# Tuning a minibinder against shikimate kinase

The target is shikimate kinase.

Target sequence: MKLVIIFGPQASGKMTIGHALEKSTELKLFHNHMTIELLAPYFGFSSEMWRLATKFRQEIFEAAADSGLYGMIFTYVWAFDLQNDWDYIDSVCTIIEERGGEVYFVELETALEERLERNKTPHRLQHKPSKRDTARSEQNLLTTMEQHRLNSHEGEITRERYIRIDNTHLSADEAAQRIKEEFQL

Starting binder: GKMTAKDKKLVARMKELFQALLDAAKEEDIDPGVLVMAKQKDPEELYKMVKDMNSDEAIYVLDSVSEALENAGLPHLVKDFGKVLFELRK

The two are predicted to dock like this:
Amino acid sequence: MKLVIIFGPQASGKMTIGHALEKSTELKLFHNHMTIELLAPYFGFSSEMWRLATKFRQEIFEAAADSGLYGMIFTYVWAFDLQNDWDYIDSVCTIIEERGGEVYFVELETALEERLERNKTPHRLQHKPSKRDTARSEQNLLTTMEQHRLNSHEGEITRERYIRIDNTHLSADEAAQRIKEEFQL
Amino acid sequence: GKMTAKDKKLVARMKELFQALLDAAKEEDIDPGVLVMAKQKDPEELYKMVKDMNSDEAIYVLDSVSEALENAGLPHLVKDFGKVLFELRK
Repeated sequence: MKLVIIFGPQASGKMTIGHALEKSTELKLFHNHMTIELLAPYFGFSSEMWRLATKFRQEIFEAAADSGLYGMIFTYVWAFDLQNDWDYIDSVCTIIEERGGEVYFVELETALEERLERNKTPHRLQHKPSKRDTARSEQNLLTTMEQHRLNSHEGEITRERYIRIDNTHLSADEAAQRIKEEFQL
Repeated sequence: GKMTAKDKKLVARMKELFQALLDAAKEEDIDPGVLVMAKQKDPEELYKMVKDMNSDEAIYVLDSVSEALENAGLPHLVKDFGKVLFELRK
């Protein structure tokens, strides 16, 4: 099984590129929020909900790696200043690679001004957000980048199956095509 | 792990922000996920709730709490909540 991890800061295009890559390959998109949306109605943002969300993602990756599934796309916001995020990604890689799978790392790098522009029309809404929604989302994007390092330093990721894409001037389809060609997906 | 003195101050501030939300909005109008966090009275459990998130989950929570604060007429508290949330995660 092939696991493609697409990571980058908010509004870097992870979801739109993930959808484009899903459409042009046999990969299936599995984003981190799917388990939150499943569990939050029952448990809220409790410790039990986080435990179950992590356990369900682990079991899905195990089952997928043991199956005939071609592969999956997983999106993530990775704070490189937090060891917890490194440990989580390492645990996902271990699950896949111990079962004979391959993990592909796609880091998105997007200029801040382009991220702010993309944030005005987030893919998940598929309609024009209100002025209030845009202001709130922009504040959260700025606060997150102030508090955490959301792109790796040069050479910090040492895995061979790794590409860093500056997508400031790329469409989602162009970025997906580059990923597909780089990794022969 | 044990909360430091800094962690205790940050948790206390988070409780203040959640109490402002609970005072300003009807519980039935608050996102159920946010409501569970907001009503947590034990500072050590609230700390654990925050520390158990990965960064992608923390951003989801930030978006949910920010929306709840804004809907309650408290948009000026959104930045403070984000700072407290992410500082606790360090």

All structures and binding effects described here are computed predictions, not measurements.

## V36I/M49I/I59H

Can you tell whether V36I/M49I/I59H improves the binder's affinity? No, predicted affinity is steady, so the starting design remains the reference, the best binder so far. Binder I36 reaches target F43 as well as G44, while binder I49 and H59 keep their predecessors' partners. Position 59 appears to tolerate a polar ring against target Q10, V77 and T144.

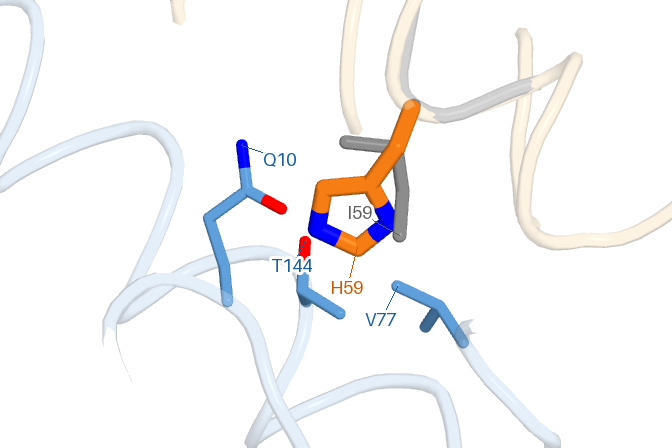
I59H beside target Q10, V77 and T144, with the old side chain gray, the new one orange and target residues blue. Each close-up shows one of several predicted models, with close polar atoms joined by dashes; some don't hold up in repeat predictions, and the text doesn't count them.

## S55Q/Y60L/K90M

Does S55Q/Y60L/K90M retain, exceed or fall short of the reference's binding? It is predicted to fall far short. Binder Q55 keeps the backbone hydrogen bond to target D85 but loses the one serine's hydroxyl made. Binder L60 no longer reaches target F45, and M90 gives up lysine's hydrogen bonds to target Q147. Any of these losses could contribute.

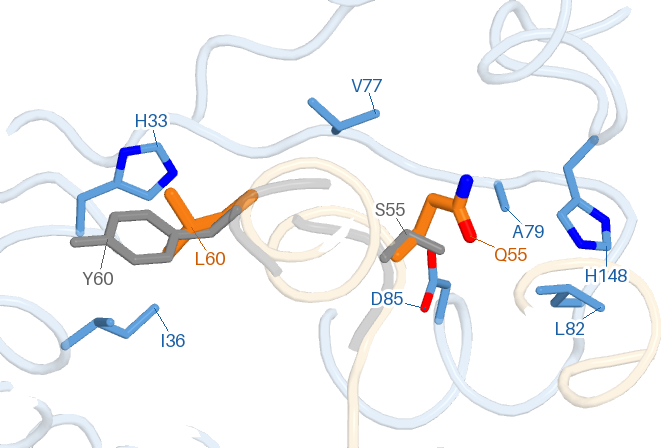
S55Q and Y60L with target H33, I36, A79 and D85 among the residues drawn.

## V36Q/D63K/K83L

Does V36Q/D63K/K83L weaken or strengthen the association? It greatly weakens the modelled association. Binder Q36 gains a hydrogen bond to the backbone of target F45, but binder G33 loses its own. K63 trades a hydrogen bond to target N140 for contact with Q10, and its positive charge may be unwelcome near target R136. Binder position 83 stays peripheral.

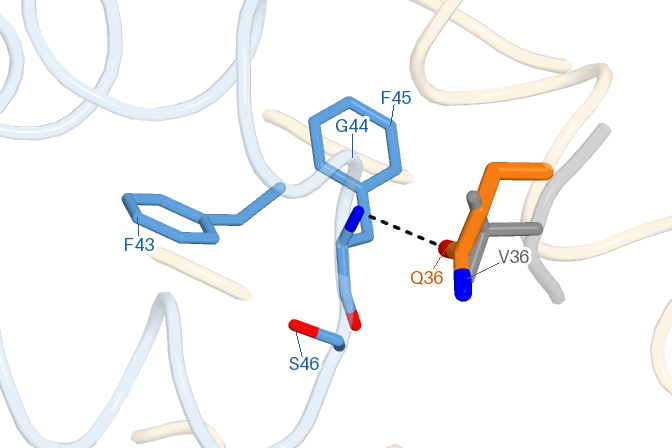
V36Q beside target F43, G44, F45 and S46.

## S55A/D56E

Does S55A/D56E give better affinity than the reference has? No, predicted affinity is much poorer. Alanine removes the hydroxyl that bonds to target D85. Glutamate keeps the charge at binder position 56 and the bond to target V77's backbone, but loses the hydrogen bonds to target N32 and H33. This patch seems to need short, precisely placed polar groups.

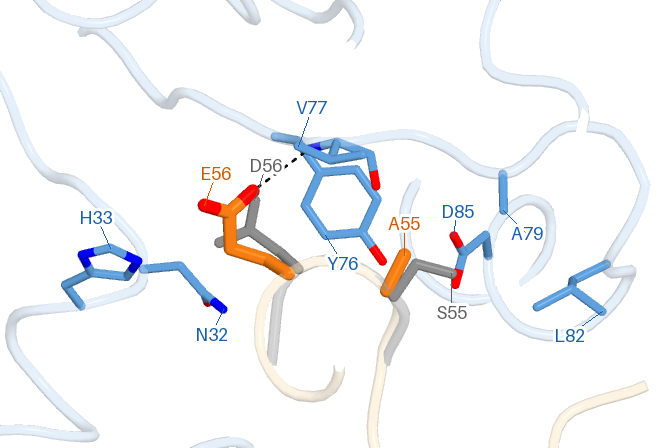
S55A and D56E near target N32, H33, Y76, V77 and D85.

## V36I/L62Y

Does V36I/L62Y retain less affinity than the reference? Yes, it is predicted to retain less. Binder I36 again reaches target F43, and Y62 adds a hydrogen bond to target N140 and contact with T143. Elsewhere, binder N71 loses its bond to target R132. The local gains do not explain the decline, though V36I's earlier appearance in a neutral variant casts suspicion on the tyrosine.

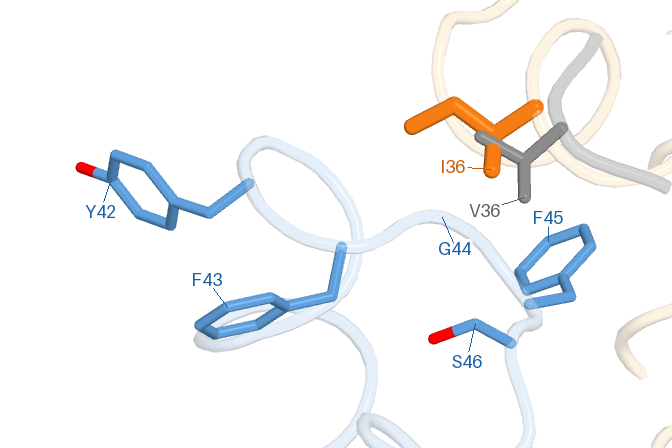
V36I beside the target stretch from Y42 to S46.

## V61E/K90P

Would you expect V61E/K90P to improve affinity? No, computed affinity drops sharply. Binder V61 lies against target F45 and W50, whereas glutamate keeps only F45 and puts a charge on an aromatic surface, which is probably costly. Proline at the binder's C-terminus also abandons the hydrogen bonds to target Q147.

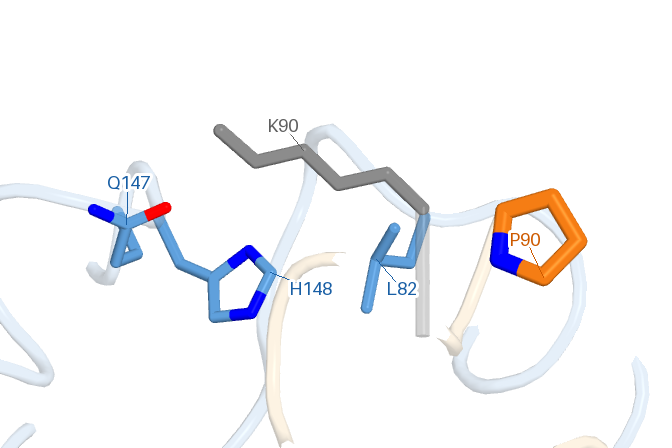
K90P near target L82, Q147 and H148.

## E57Q/E87R

How does E57Q/E87R compare with the reference's binding? It falls short in the prediction. Binder Q57 still touches target W50, but loses contact with I36 and, being neutral, the salt bridge to target R57. Binder position 87 only grazes target Q147 before and after, so the missing charge pair is the likelier cause.

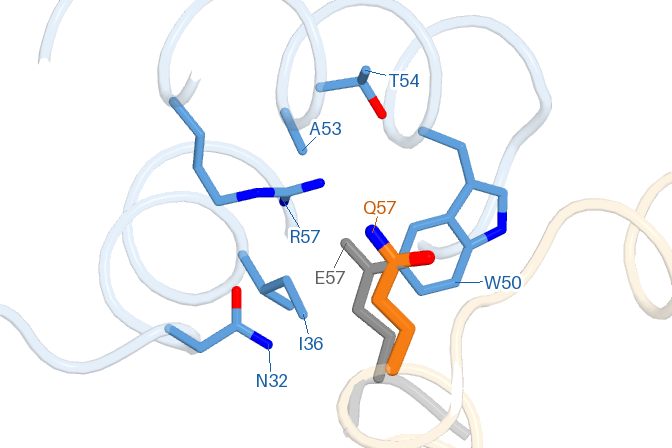
E57Q among target residues including I36, W50 and R57.

## K83F/F86Q

Is the association weaker or stronger with K83F/F86Q? Neither, by prediction, and the reference stands. Binder Q86 loses contact with target T143 but hydrogen-bonds to T144 and H148. Binder F83 settles against target Q147, while K90 loses its bonds to that residue. The gains and losses may simply balance.

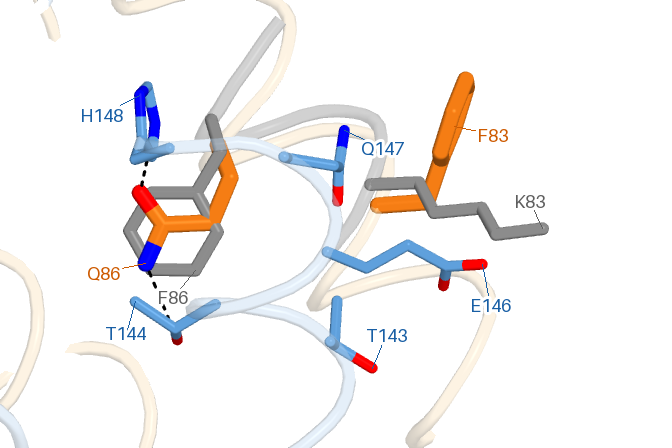
K83F and F86Q beside target T143, T144, E146, Q147 and H148.

## E57D/E70W

Does E57D/E70W offer better affinity than the reference? Yes, predicted affinity is better, and this variant becomes the reference. The shorter binder D57 lets go of target I36 but keeps W50 and the salt bridge to target R57. Binder W70 gives up salt bridges to target R132 and R136, instead lying against both and A135.

A broad ring can stack on arginines, and removing glutamate also ends a like-charge approach to target D133. Both are plausible benefits, but neither mutation is tested alone.

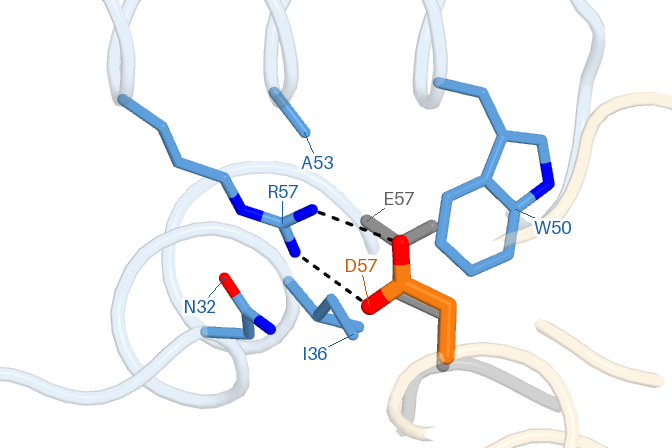
E57D with target N32, I36, W50, A53 and R57.

## D56V/D57M/L62Y

Does D56V/D57M/L62Y hold less affinity than the reference? Yes, far less is predicted. Binder V56 remains near target N32, Y76 and V77, but its side chain cannot hydrogen-bond. M57 keeps target W50 and forfeits the salt bridge to R57. Binder Y62 now bonds to target T143, which apparently cannot offset the loss of the aspartates.

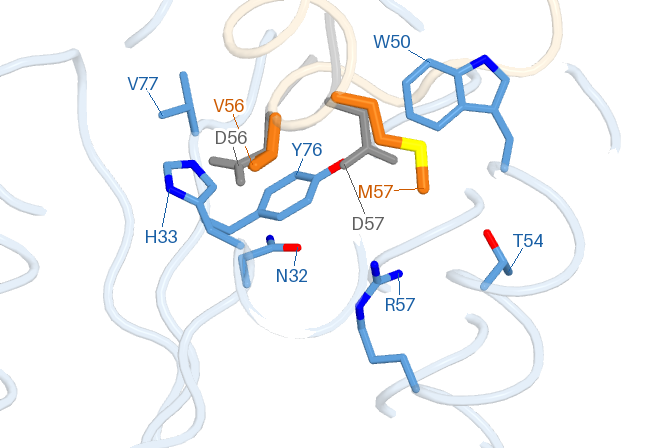
D56V and D57M near target N32, H33, W50, R57, Y76 and V77.

## M53F/R89I

Can you say whether M53F/R89I improves affinity? No, modelled affinity drops. Binder F53 preserves methionine's contacts with target W50 and N84. Binder I89 still touches target L82, but loses arginine's salt bridge to D85 and hydrogen bond to H148. Those polar losses seem the more likely explanation.

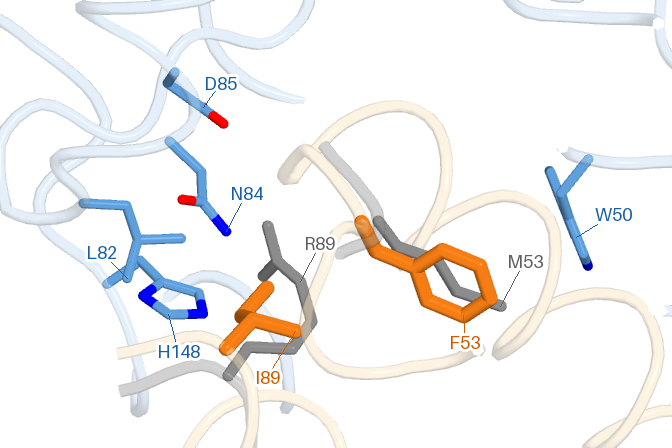
M53F and R89I with target W50, L82, N84, D85 and H148.

## Y60K/E87D

Does Y60K/E87D match, exceed or fall short of the reference? Its predicted binding falls far short. Binder K60 keeps target H33 and I36 but misses F45, just as leucine did. With binder position 87 still hardly engaged, the result suggests that tyrosine's ring is needed to span this patch.

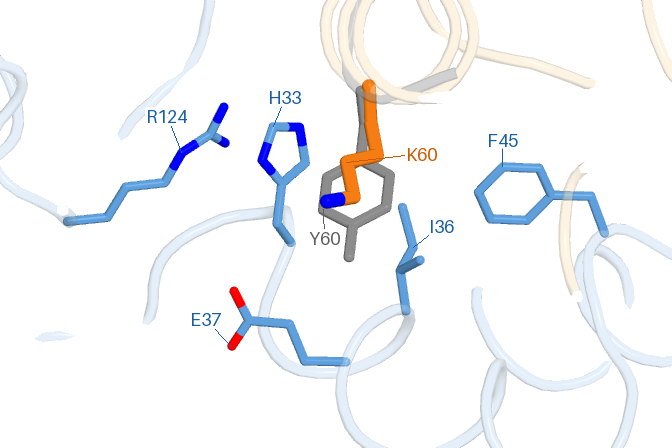
Y60K near target H33, I36, E37, F45 and R124.

## D52N/K83E

Does D52N/K83E loosen or tighten the association? It is predicted to do neither, so neither mutation is kept. Binder position 52 only skims target N84 in either form. Binder E83 brings a like charge near target E146, but binder K79 gains a salt bridge to that residue, perhaps compensating.

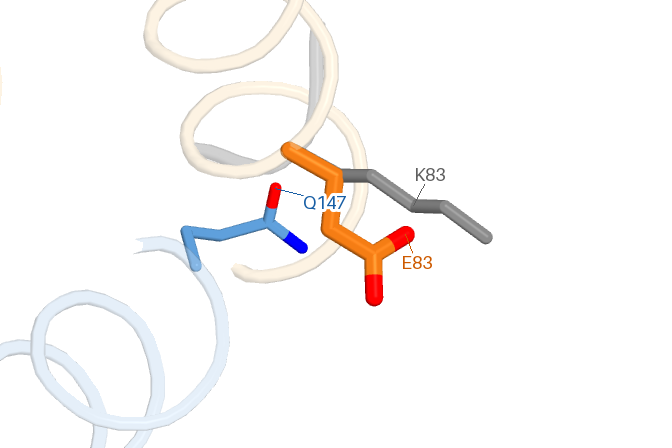
K83E near target Q147.

## D56R/F86L

Is affinity better with D56R/F86L than with the reference? No, computed affinity is much poorer. Binder L86 keeps all of phenylalanine's partners. Binder R56 touches target N32, H33, T75 and Y76, but makes none of aspartate's hydrogen bonds. As with glutamate and valine here, contact seems a poor substitute for that network.

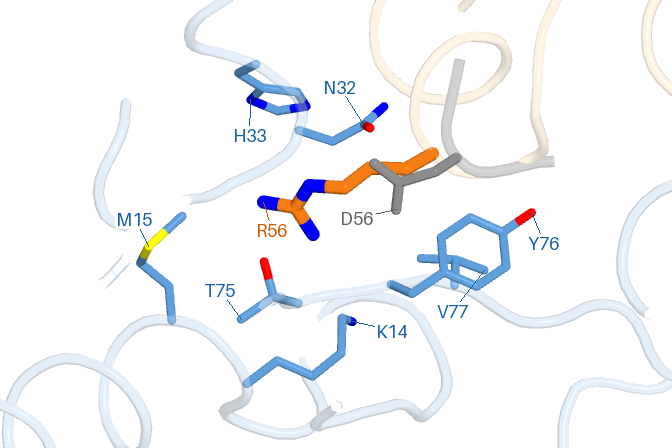
D56R among target residues including N32, H33, T75, Y76 and V77.

## V78K/G82A

Does V78K/G82A keep less affinity than the reference? Yes, it keeps less in the prediction. Binder K78 turns a contact with target Q139 into a hydrogen bond, and A82 only brushes target T143. Nearby, binder D63 and S66 lose polar links to target R136, and W70 loses A135. The cost may therefore be indirect.

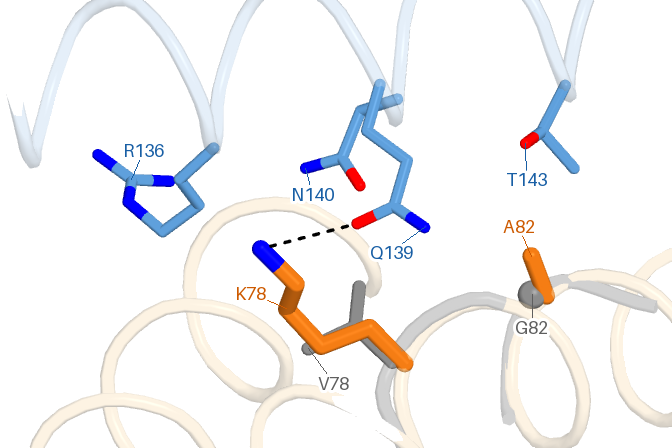
V78K and G82A facing target R136, Q139, N140 and T143.

## P32A/D63N/S64N

Would P32A/D63N/S64N raise the binder's affinity? No, predicted affinity falls. Binder A32 stays at the fringe by target G44, and N64 keeps serine's contact with target F45. Binder N63 hydrogen-bonds to target N140 but loses the reference's salt bridge to R136, a possible reason for the decline.

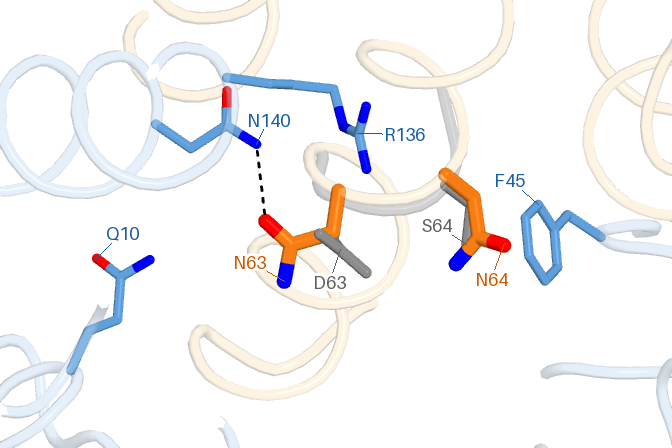
D63N and S64N with target Q10, F45, R136 and N140.

## Q40M/L62H/K90R

Does Q40M/L62H/K90R retain, exceed or fall short of the reference's binding? It is predicted to exceed it and becomes the new reference. Binder R90 gives up contact with target L82 and H148, but keeps the bond to Q147's backbone and gains a salt bridge to D81. Binder H62 adds a hydrogen bond to target N140 and contact with T143, while M40 only grazes target F45 and S47.

The new polar links could explain the gain, though the credit cannot be divided. Tyrosine at binder position 62 made similar contacts in poorer variants, so those contacts alone are no guarantee.

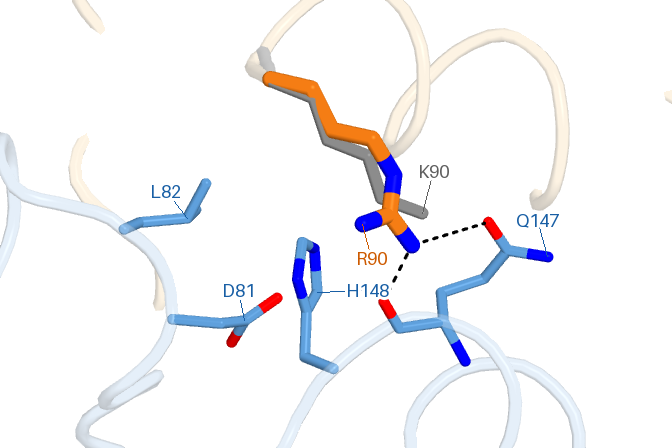
K90R beside target D81, L82, Q147 and H148.

## M37I/D57W

Does M37I/D57W weaken or strengthen the association? It weakens the modelled association severely. Binder I37 keeps methionine's contact with target F45. Binder W57 touches target I36, M49 and W50, but has no salt bridge to target R57. Every uncharged replacement at this position accompanies a decline, suggesting that the acid matters more than added surface.

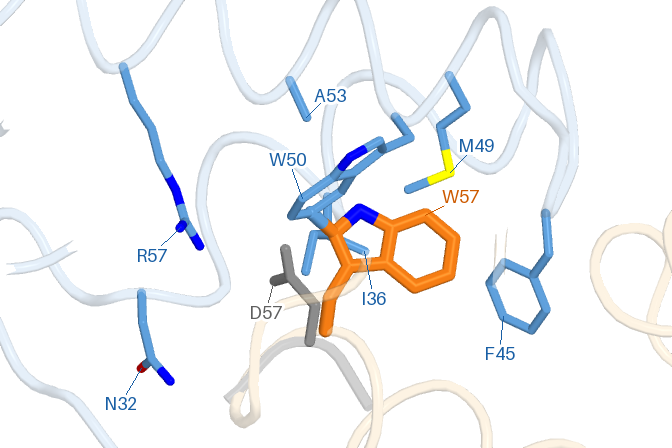
D57W among target residues including I36, M49, W50 and R57.

## What this target wants from a binder

The best design carries Q40M/E57D/L62H/E70W/K90R. It is predicted to bind far better than the starting binder, with a confidently modelled interface.

Final binder: GKMTAKDKKLVARMKELFQALLDAAKEEDIDPGVLVMAKMKDPEELYKMVKDMNSDDAIYVHDSVSEALWNAGLPHLVKDFGKVLFELRR

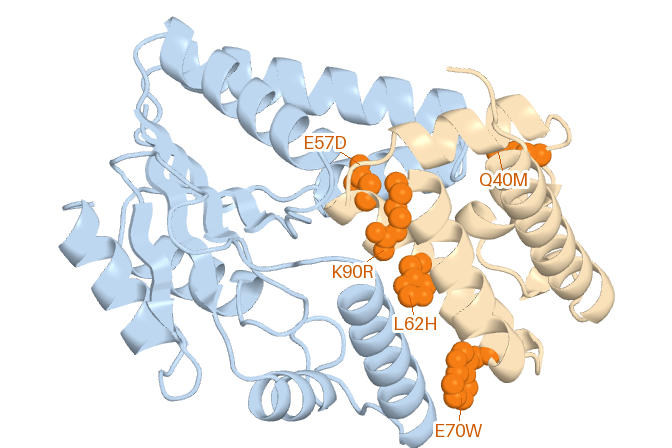
The whole final complex, with the target pale blue, the binder pale orange and side chains that differ from the start as orange spheres.

Because mutations come in groups, the preferences of individual positions are inferences. The binder helix running from S55 to N71 carries most of the interface, and the predictions favor short polar side chains at its start: S55 for target D85, D56 for target N32 and the V77 backbone, and an acid at 57 for target R57. They also favor binder Y60 and V61 over the hydrophobic patch formed by target I36, F45 and W50, supported by binder M37, M49 and M53.

Further along, the favored combination has binder H62 and D63 bonding to target N140, and W70 lying against target R132, A135 and R136. At the C-terminus, binder R89 and R90 pair with target D85 and D81. Binder positions 52, 59, 83 and 86 appear more forgiving.

The predictions argue against replacing binder S55, D56 or Y60, removing the charge at 57, 63 or 89, and placing glutamate at 61, tyrosine at 62, or methionine or proline at 90. Added bulk is generally disfavored where it costs a well-placed hydrogen bond or salt bridge, with the ring at binder position 70 a notable exception.